The target is the (S)-ureidoglycine aminohydrolase cupin domain-containing protein.

Target sequence: MKISIHKPSEKEIDNKGIRSWPIWTCEASEFDWEYDQLESCLLLDGEVEVISDNELVKFGVGDFVVFPKGLKCRWKVIRPVRKHYSFG

Starting minibinder sequence: NAELDRMPLDTPEEAVAYIELLRRLLRRGEITREEAIRQVARLMRARGQEVSEEQLPPDPVESHIKMLAIQVAPAAGAGSPVARRVRRMLAQ

The two are predicted to dock like this:
Amino acid sequence: MKISIHKPSEKEIDNKGIRSWPIWTCEASEFDWEYDQLESCLLLDGEVEVISDNELVKFGVGDFVVFPKGLKCRWKVIRPVRKHYSFG
Amino acid sequence: NAELDRMPLDTPEEAVAYIELLRRLLRRGEITREEAIRQVARLMRARGQEVSEEQLPPDPVESHIKMLAIQVAPAAGAGSPVARRVRRMLAQ
């Protein structure tokens, strides 16, 4: 299971309808998380590190991130997050 | 669900109590996923977020509930009763 990260073009954002997805915000914090569903998200603000078994990823503003279903990880929110998100 | 509909959502303590009941009812099959997503939307709106039920498909409702719990009880430096309740709930 692998986290994917890229910076999408405006065309990709529009084609996927990402800006119509709901918004989630989260203050600086740390928490454990298990993905019952795949999550796709576009970060509008924030700085995050996510660690799973021997993988650490960092992402922030402008990153489109996909977390696979079944991933067990720990989130570290370094700067408060605001993101569009969709499960499934 | 009449009990969820009556619950106040003004404080973090009230919101966590609401989330705990919502999750329990869903896990027991006492409400449908469709009703659970309506209640998720109700809490999101109470927190000032403009959201429609179309943005929140009911199939992943457990994930939405968990995200709301994290948002309601910020964890940094958290010895607070609210933060401990959220951690306990999510560990189950």
């Amino acid at each position: 299971m692998k986290i994917s990260i890229h910076k999408p073009s405006e065309k990709e954002i529009d084609n996927k309808g990402i800006r119509s997805w709901p918004i989630w915000t989260c203050e600086a914090s740390e928490f454990d998380w298990e993905y019952d569903q795949l999550e796709s998200c576009l970060l509008l603000d924030g700085e995050v590190e996510v660690i799973s078994d021997n993988e650490l990823v960092k992402f922030g503003v402008g990153d489109f991130v996909v977390f696979p279903k079944g991933l067990k990880c720990r989130w570290k929110v370094i700067r408060p997050v605001r993101k569009h998100y969709s499960f499934g | 669900n009449a009990e969820l509909d009556r619950m106040p959502l003004d404080t973090p303590e009230e919101a966590v109590a609401y989330i705990e009941l919502l999750r329990r009812l869903l896990r027991r099959g006492e409400i449908t996923r469709e009703e659970a997503i309506r209640q998720v939307a109700r809490l999101m709106r109470a927190r000032g977020q403009e959201v429609s039920e179309e943005q929140l498909p009911p199939d992943p409702v457990e994930s939405h509930i968990k995200m709301l719990a994290i948002q309601v009880a910020p964890a940094a430096g958290a010895g607070s009763p609210v933060a401990r309740r959220v951690r306990r709930m999510l560990a189950q």

All structures and binding outcomes described here are computed predictions, and none has been measured.

Problem: The starting design is our first template. Its proline 57, in helix 4 and without steady target contact, changes to lysine. Which tag fits the predicted binding: better, worse or tie?

Solution: Better, by a large predicted margin, and this variant becomes the template. Lys57 makes no steady contact either, but nearby binder Asp59 now packs against target Ser86 and Phe87 and hydrogen-bonds to the Phe87 backbone, while binder Pro60 and His64 leave Phe87. Replacing the rigid proline may let the following loop settle differently.

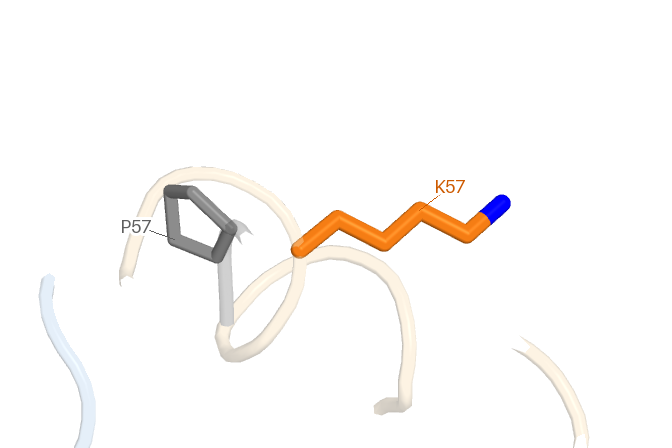
Proline 57 to lysine, with the old side chain gray and the new one orange; target residues, otherwise blue, are too distant to be drawn. Only one of the repeated predictions is pictured each time, with dashes for its possible hydrogen bonds; the text counts only contacts that most of the models share.

Problem: Binder aspartate 59 changes to glutamate and methionine 67 to glutamine. Asp59 holds target Ser86 and Phe87, while Met67, in helix 5, lies against target Trp24, Trp33, Tyr85 and Phe87. Could you tell me whether predicted affinity improves?

Solution: No, predicted affinity drops sharply, and the template stays. No reliable bound arrangement emerges, so there are no new contacts to read. A polar amide may suit those aromatic rings poorly, but this round cannot separate the substitutions.

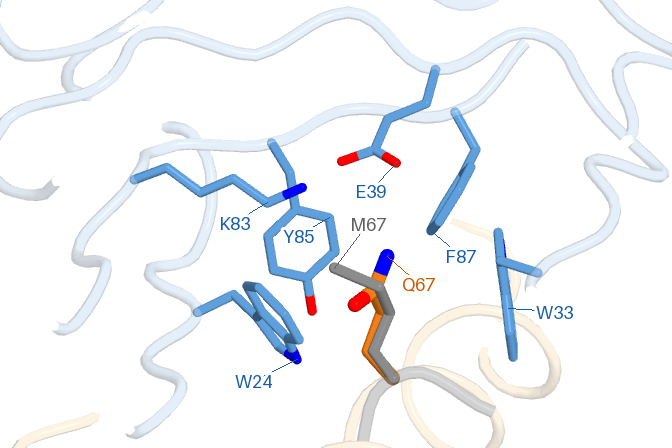
Methionine 67 to glutamine, with target Trp24, Trp33, Glu39, Lys83, Tyr85 and Phe87.

Problem: Binder proline 60 changes to glutamine and isoleucine 70 to valine. Pro60, in the loop, touches target Gln37, and Ile70, in helix 5, rests on target Trp24, Phe31 and Trp33. Is the pair predicted to disrupt association?

Solution: Yes, modelled association is weakened, and neither is kept. Val70 reaches the same rings, though it may fill the space less well. Gln60 keeps target Gln37 and adds packing and a hydrogen bond to the backbone at target Phe87, a bond that binder Asp59 loses. Either change could be responsible.

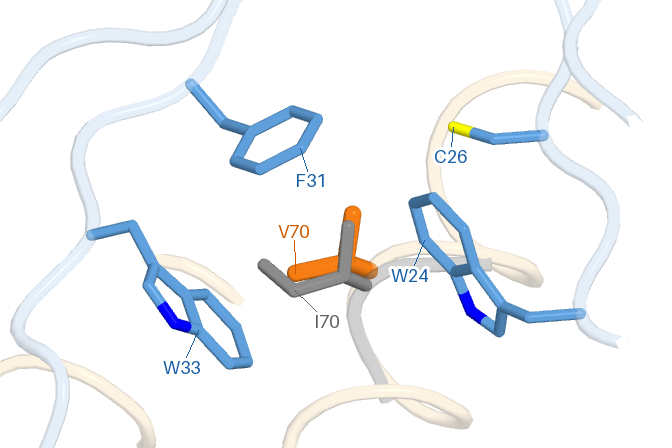
Isoleucine 70 to valine, with target Trp24, Cys26, Phe31 and Trp33.

Problem: Now aspartate 59 to glutamate is made alone, at the binder loop position that touches target Ser86 and Phe87. Is this variant a weaker or stronger predicted partner?

Solution: Much weaker, the prediction says, so Asp59 stays. Glu59 still bonds to the target's Phe87 backbone and adds a hydrogen bond to Ser86, but it stops packing against Phe87, and binder Pro60 leaves target Gln37. Since the charge is unchanged, the extra length probably upsets the loop's fit.

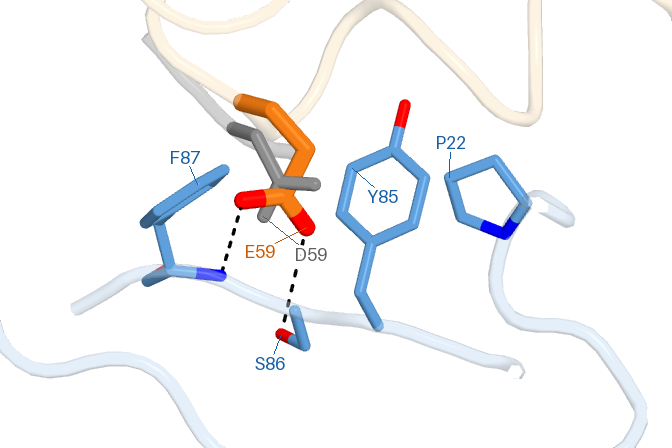
Aspartate 59 to glutamate, with target Pro22, Tyr85, Ser86 and Phe87.

Problem: In binder helix 5, methionine 67 changes to histidine and glutamine 71 to glutamate. Met67 sits among the target's aromatic rings, and Gln71 hydrogen-bonds to the backbone and side chain of target Thr25. Rank variant against template: which is predicted to bind more strongly?

Solution: The variant is predicted to be stronger and becomes the template. His67 keeps the aromatic contacts and the backbone bond to target Trp24, and adds a hydrogen bond to target Glu39. Glu71 keeps the Thr25 bonds and now packs against target Trp24 and Thr25. Histidine's polar ring plausibly suits an aromatic pocket bordered by an acid, though neither substitution can take the credit alone.

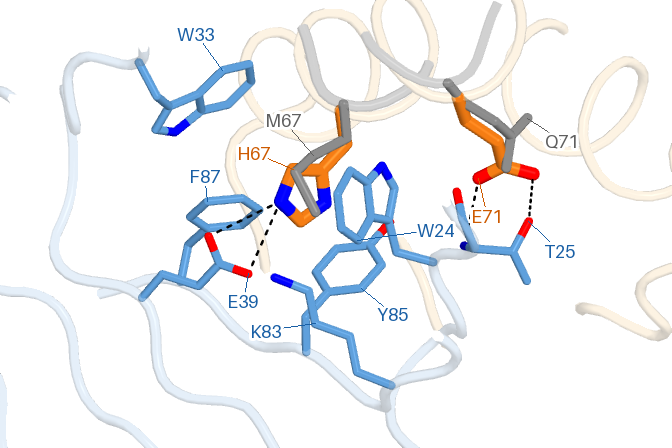
Methionine 67 to histidine and glutamine 71 to glutamate, with target Trp24, Thr25, Trp33, Glu39, Tyr85 and Phe87.

Problem: Binder glutamate 71, which touches target Trp24 and bonds to Thr25, changes to lysine. Would this be a stronger or a weaker candidate for binding?

Solution: Weaker, by prediction, so Glu71 stays. Lys71 keeps the hydrogen bonds but no longer packs against target Thr25, and binder Ile70 loses target Trp24. The longer, positive side chain may sit less snugly along this strand.

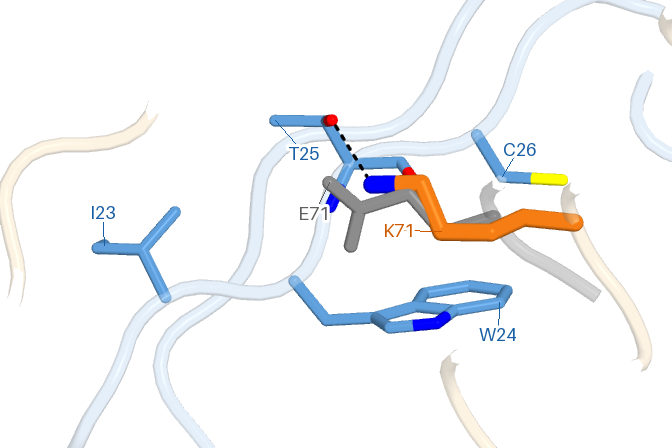
Glutamate 71 to lysine, with target Ile23, Trp24, Thr25 and Cys26.

Problem: Binder arginine 47 changes to leucine and leucine 56 to tyrosine. Arg47, in helix 3, only grazes target Thr25, while Leu56, in helix 4, leans on target Pro22. How would you tag the predicted binding: better, worse or tie?

Solution: Worse, by a wide computed margin, and both are dropped. Tyr56 still meets Pro22, and Leu47 has no lasting contact. Binder Asp59 and Glu71 lose their hydrogen bonds to the target backbone, suggesting a broader shift that either substitution might cause.

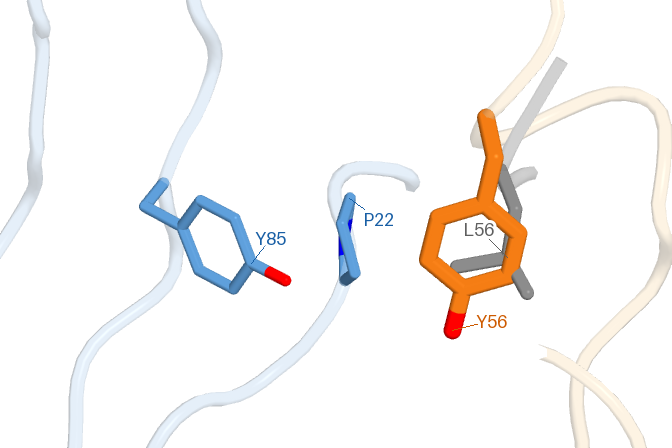
Leucine 56 to tyrosine, with target Pro22 and Tyr85.

Problem: Binder arginine 47, with its faint touch on target Thr25, changes to asparagine. Can you say whether this improves predicted affinity?

Solution: No, predicted affinity falls steeply, and Arg47 stays. Asn47 makes no steady contact, and although binder Pro74 gains target Ser29, binder Glu71 again loses its bond to the Thr25 backbone. Both variants lacking Arg47 share that loss, so the arginine may help position Glu71, perhaps through their opposite charges.

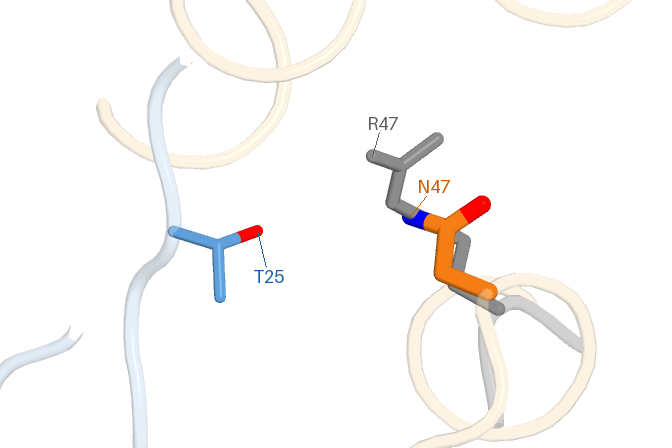
Arginine 47 to asparagine, with target Thr25.

Problem: Binder proline 74, in helix 5, just brushes target Glu27. Does changing it to serine disrupt the modelled association?

Solution: No, association is predicted to be promoted, and Ser74 joins the template. It packs against target Cys26 and Glu27 and hydrogen-bonds to the Glu27 backbone, while binder Glu71 gives up its bond to the side chain of target Thr25. A small residue that can donate a hydrogen bond, as proline cannot, seems to suit this stretch of backbone.

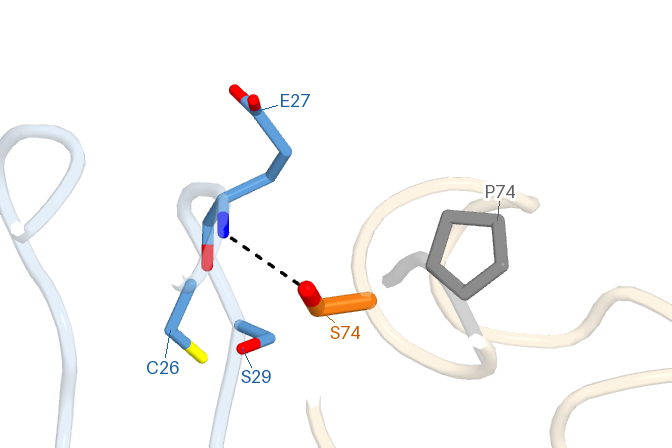
Proline 74 to serine, with target Cys26, Glu27 and Ser29.

Problem: Binder serine 74, lying against target Cys26 and Glu27, changes to asparagine. Is the variant a weaker or stronger partner for the target?

Solution: Weaker, as modelled, so Ser74 stays. Asn74 touches target Cys26, Ser29 and Phe31 but lacks the Glu27 backbone bond. Binder Ile70 and Glu71 also lose packing against target Trp24 and Thr25, respectively. The larger side chain may nudge the helix out of place.

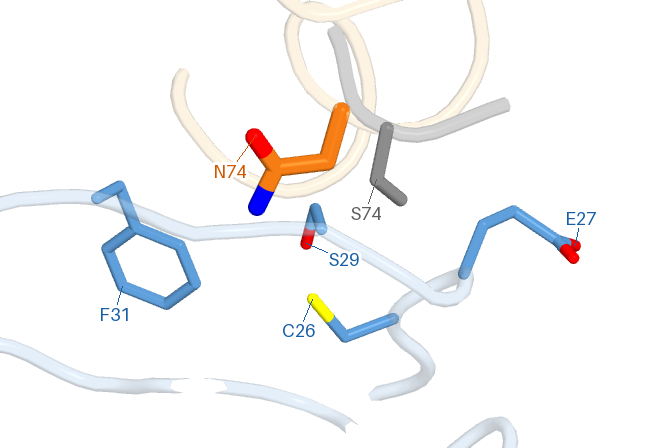
Serine 74 to asparagine, with target Cys26, Glu27, Ser29 and Phe31.

Problem: Binder aspartate 59, which rests against target Phe87 and bonds to its backbone, changes to arginine. Which ranks higher for predicted binding, variant or template?

Solution: The template is predicted to bind more strongly and is retained. Arg59 hardly reaches Phe87 and loses the hydrogen bond, although binder Pro60 and His64 move against that residue. Together with the glutamate result, this suggests that the site prefers a short side chain.

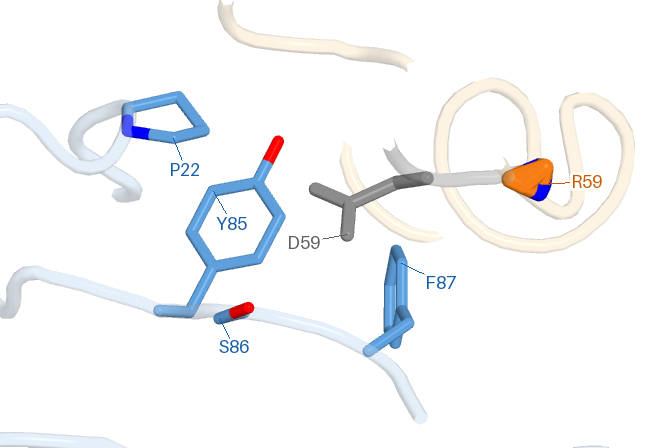
Aspartate 59 to arginine, with target Pro22, Tyr85, Ser86 and Phe87.

Problem: Binder glutamate 71, now packed against target Thr25 and bonded to its backbone, changes to threonine. Would that make a stronger or a weaker candidate?

Solution: Neither; predicted binding seems equivalent, and the template keeps Glu71. Thr71 preserves the backbone bond and trades the Thr25 packing for a hydrogen bond to target Trp24. A negative charge therefore appears dispensable here if a compact polar group takes its place.

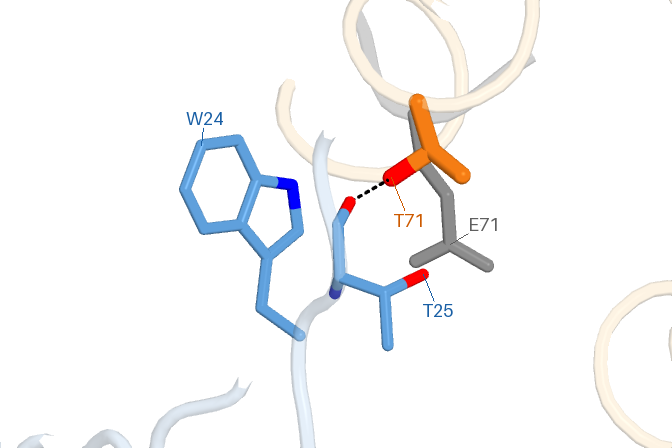
Glutamate 71 to threonine, with target Trp24 and Thr25.

Problem: Binder histidine 64, in helix 5, lies against target Tyr85 and hydrogen-bonds to it. It changes to arginine. Is the predicted tag better, worse or tie?

Solution: Worse, with a large predicted loss, so His64 stays. Arg64 still bonds to Tyr85 but packs against target Phe87 instead. Binder Leu56 loses target Pro22, binder His67 loses target Glu39, and binder Glu71 bonds to the side chain of target Thr25 in place of its backbone. The compact ring may seat the helix in a way that long, flexible arginine cannot.

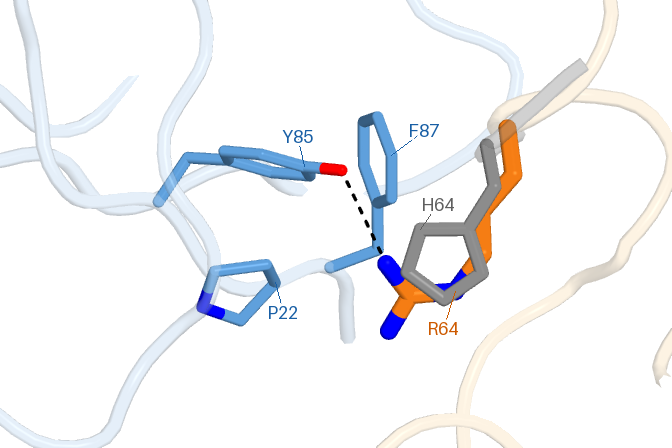
Histidine 64 to arginine, with target Pro22, Tyr85 and Phe87.

Problem: Binder proline 60 changes to asparagine and serine 74 to arginine. Pro60 touches target Gln37, and Ser74 holds target Cys26 and Glu27. Would you tell me whether predicted affinity improves?

Solution: No, computed affinity drops a long way, and the template stands. Asn60 shifts to target Phe87, which binder Asp59 releases. Arg74 keeps target Cys26 and bonds to Ser29 but loses Glu27. The lost bonds to the target backbone may explain the drop, though each substitution's share is unknown.

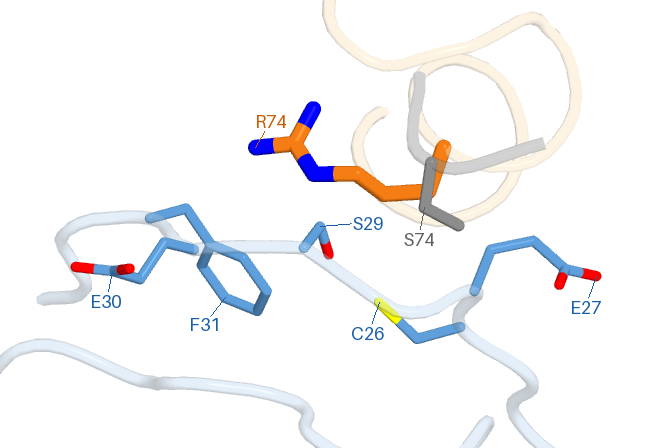
Serine 74 to arginine, with target Cys26, Glu27, Ser29, Glu30 and Phe31.

Problem: Binder glutamine 49, a loop residue that touches target Ile23 and bonds to its backbone, changes to tyrosine. Does this disrupt association?

Solution: No, predicted association is essentially unaffected, and Gln49 stays. Tyr49 packs against target Ile23 and Trp24 and hydrogen-bonds to Thr25. Meanwhile binder Glu71 loses Thr25, and binder Ser74 loses target Cys26. The gains and losses probably cancel.

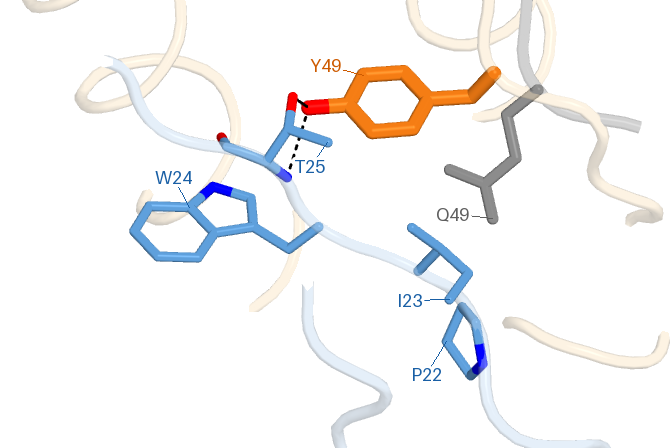
Glutamine 49 to tyrosine, with target Pro22, Ile23, Trp24 and Thr25.

Problem: Binder histidine 64 changes to leucine and glutamate 71 to tyrosine. The old residues touch and hydrogen-bond to target Tyr85 and Thr25, respectively. Is the result a weaker or stronger partner?

Solution: Far weaker in the prediction, and neither substitution is kept. The binder cannot be placed on the target with confidence, so contacts offer no explanation. Leucine's side chain cannot hydrogen-bond and tyrosine may crowd the strand, but either cause is conjecture.

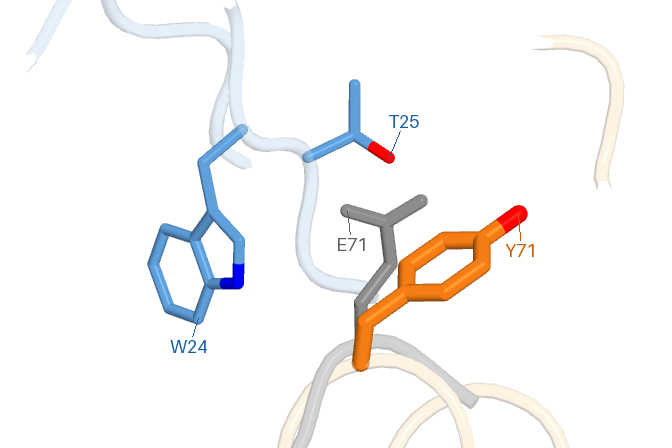
Glutamate 71 to tyrosine, with target Trp24 and Thr25.

Problem: Binder aspartate 59 and serine 74 each change to glutamate. The old residues bond to the target backbone at Phe87 and Glu27, respectively. Ranking variant against template, which should bind more strongly?

Solution: The template, by a large predicted margin, so it is retained. Glu59 has no stable contact, though binder Lys57, Pro60 and His64 now engage target Phe87. Glu74 touches target Cys26 and Ser29 without the Glu27 bond. Glu59 was already very costly alone, so the effect of Glu74 is uncertain.

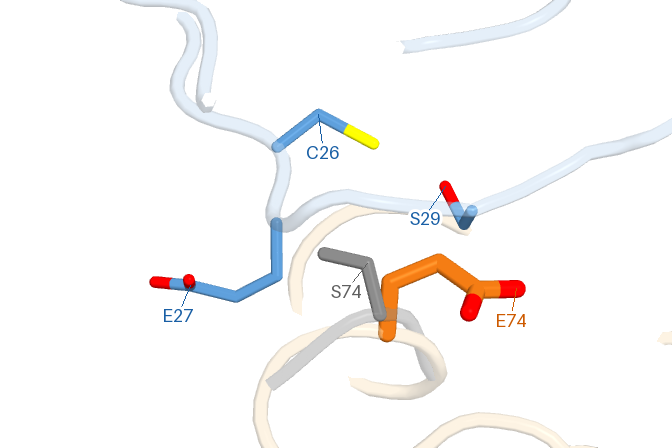
Serine 74 to glutamate, with target Cys26, Glu27 and Ser29.

The best design overall carries proline 57 to lysine, methionine 67 to histidine, glutamine 71 to glutamate and proline 74 to serine. It is predicted to bind far better than the starting design, and its interface is modelled with confidence.

Final sequence: NAELDRMPLDTPEEAVAYIELLRRLLRRGEITREEAIRQVARLMRARGQEVSEEQLKPDPVESHIKHLAIEVASAAGAGSPVARRVRRMLAQ

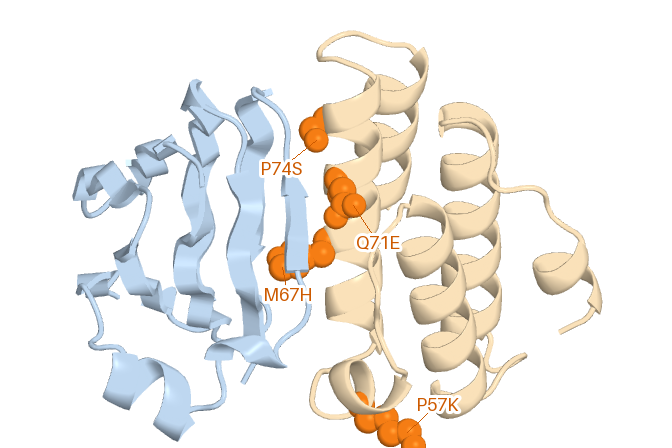
The whole final complex, with the target pale blue, the binder pale orange and the side chains that differ from the start as orange spheres.

The predictions favor a binder that lays a helix across the target's aromatic patch of Trp24, Phe31, Trp33, Tyr85 and Phe87. On that helix, His67 packs among the rings while bonding to target Glu39, Ile70 supplies hydrophobic bulk, and His64 offers a compact polar ring to target Tyr85. Binder Ser63 and Lys66 add contacts with target Phe87 and Trp33, respectively, though neither is varied here.

Around this core, the predictions favor hydrogen bonds to the target backbone from side chains of suitable length: a short aspartate at binder position 59 for Phe87, glutamate or threonine at 71 for Thr25, a small serine at 74 for Glu27, and glutamine or tyrosine at 49 for the strand from Ile23 to Thr25. They also favor arginine at 47 and lysine over proline at 57, although these binder residues have little direct contact with the target.

They disfavor longer side chains at binder positions 59 and 74, arginine at 64, lysine at 71 and the loss of Arg47. Replacements for Leu56, Pro60 and Ile70, like Gln67, Leu64 and Tyr71, appear only in losing pairs, so the case against each is less certain. A new contact is not enough to improve predicted binding when it costs the interface an existing one of similar or greater value.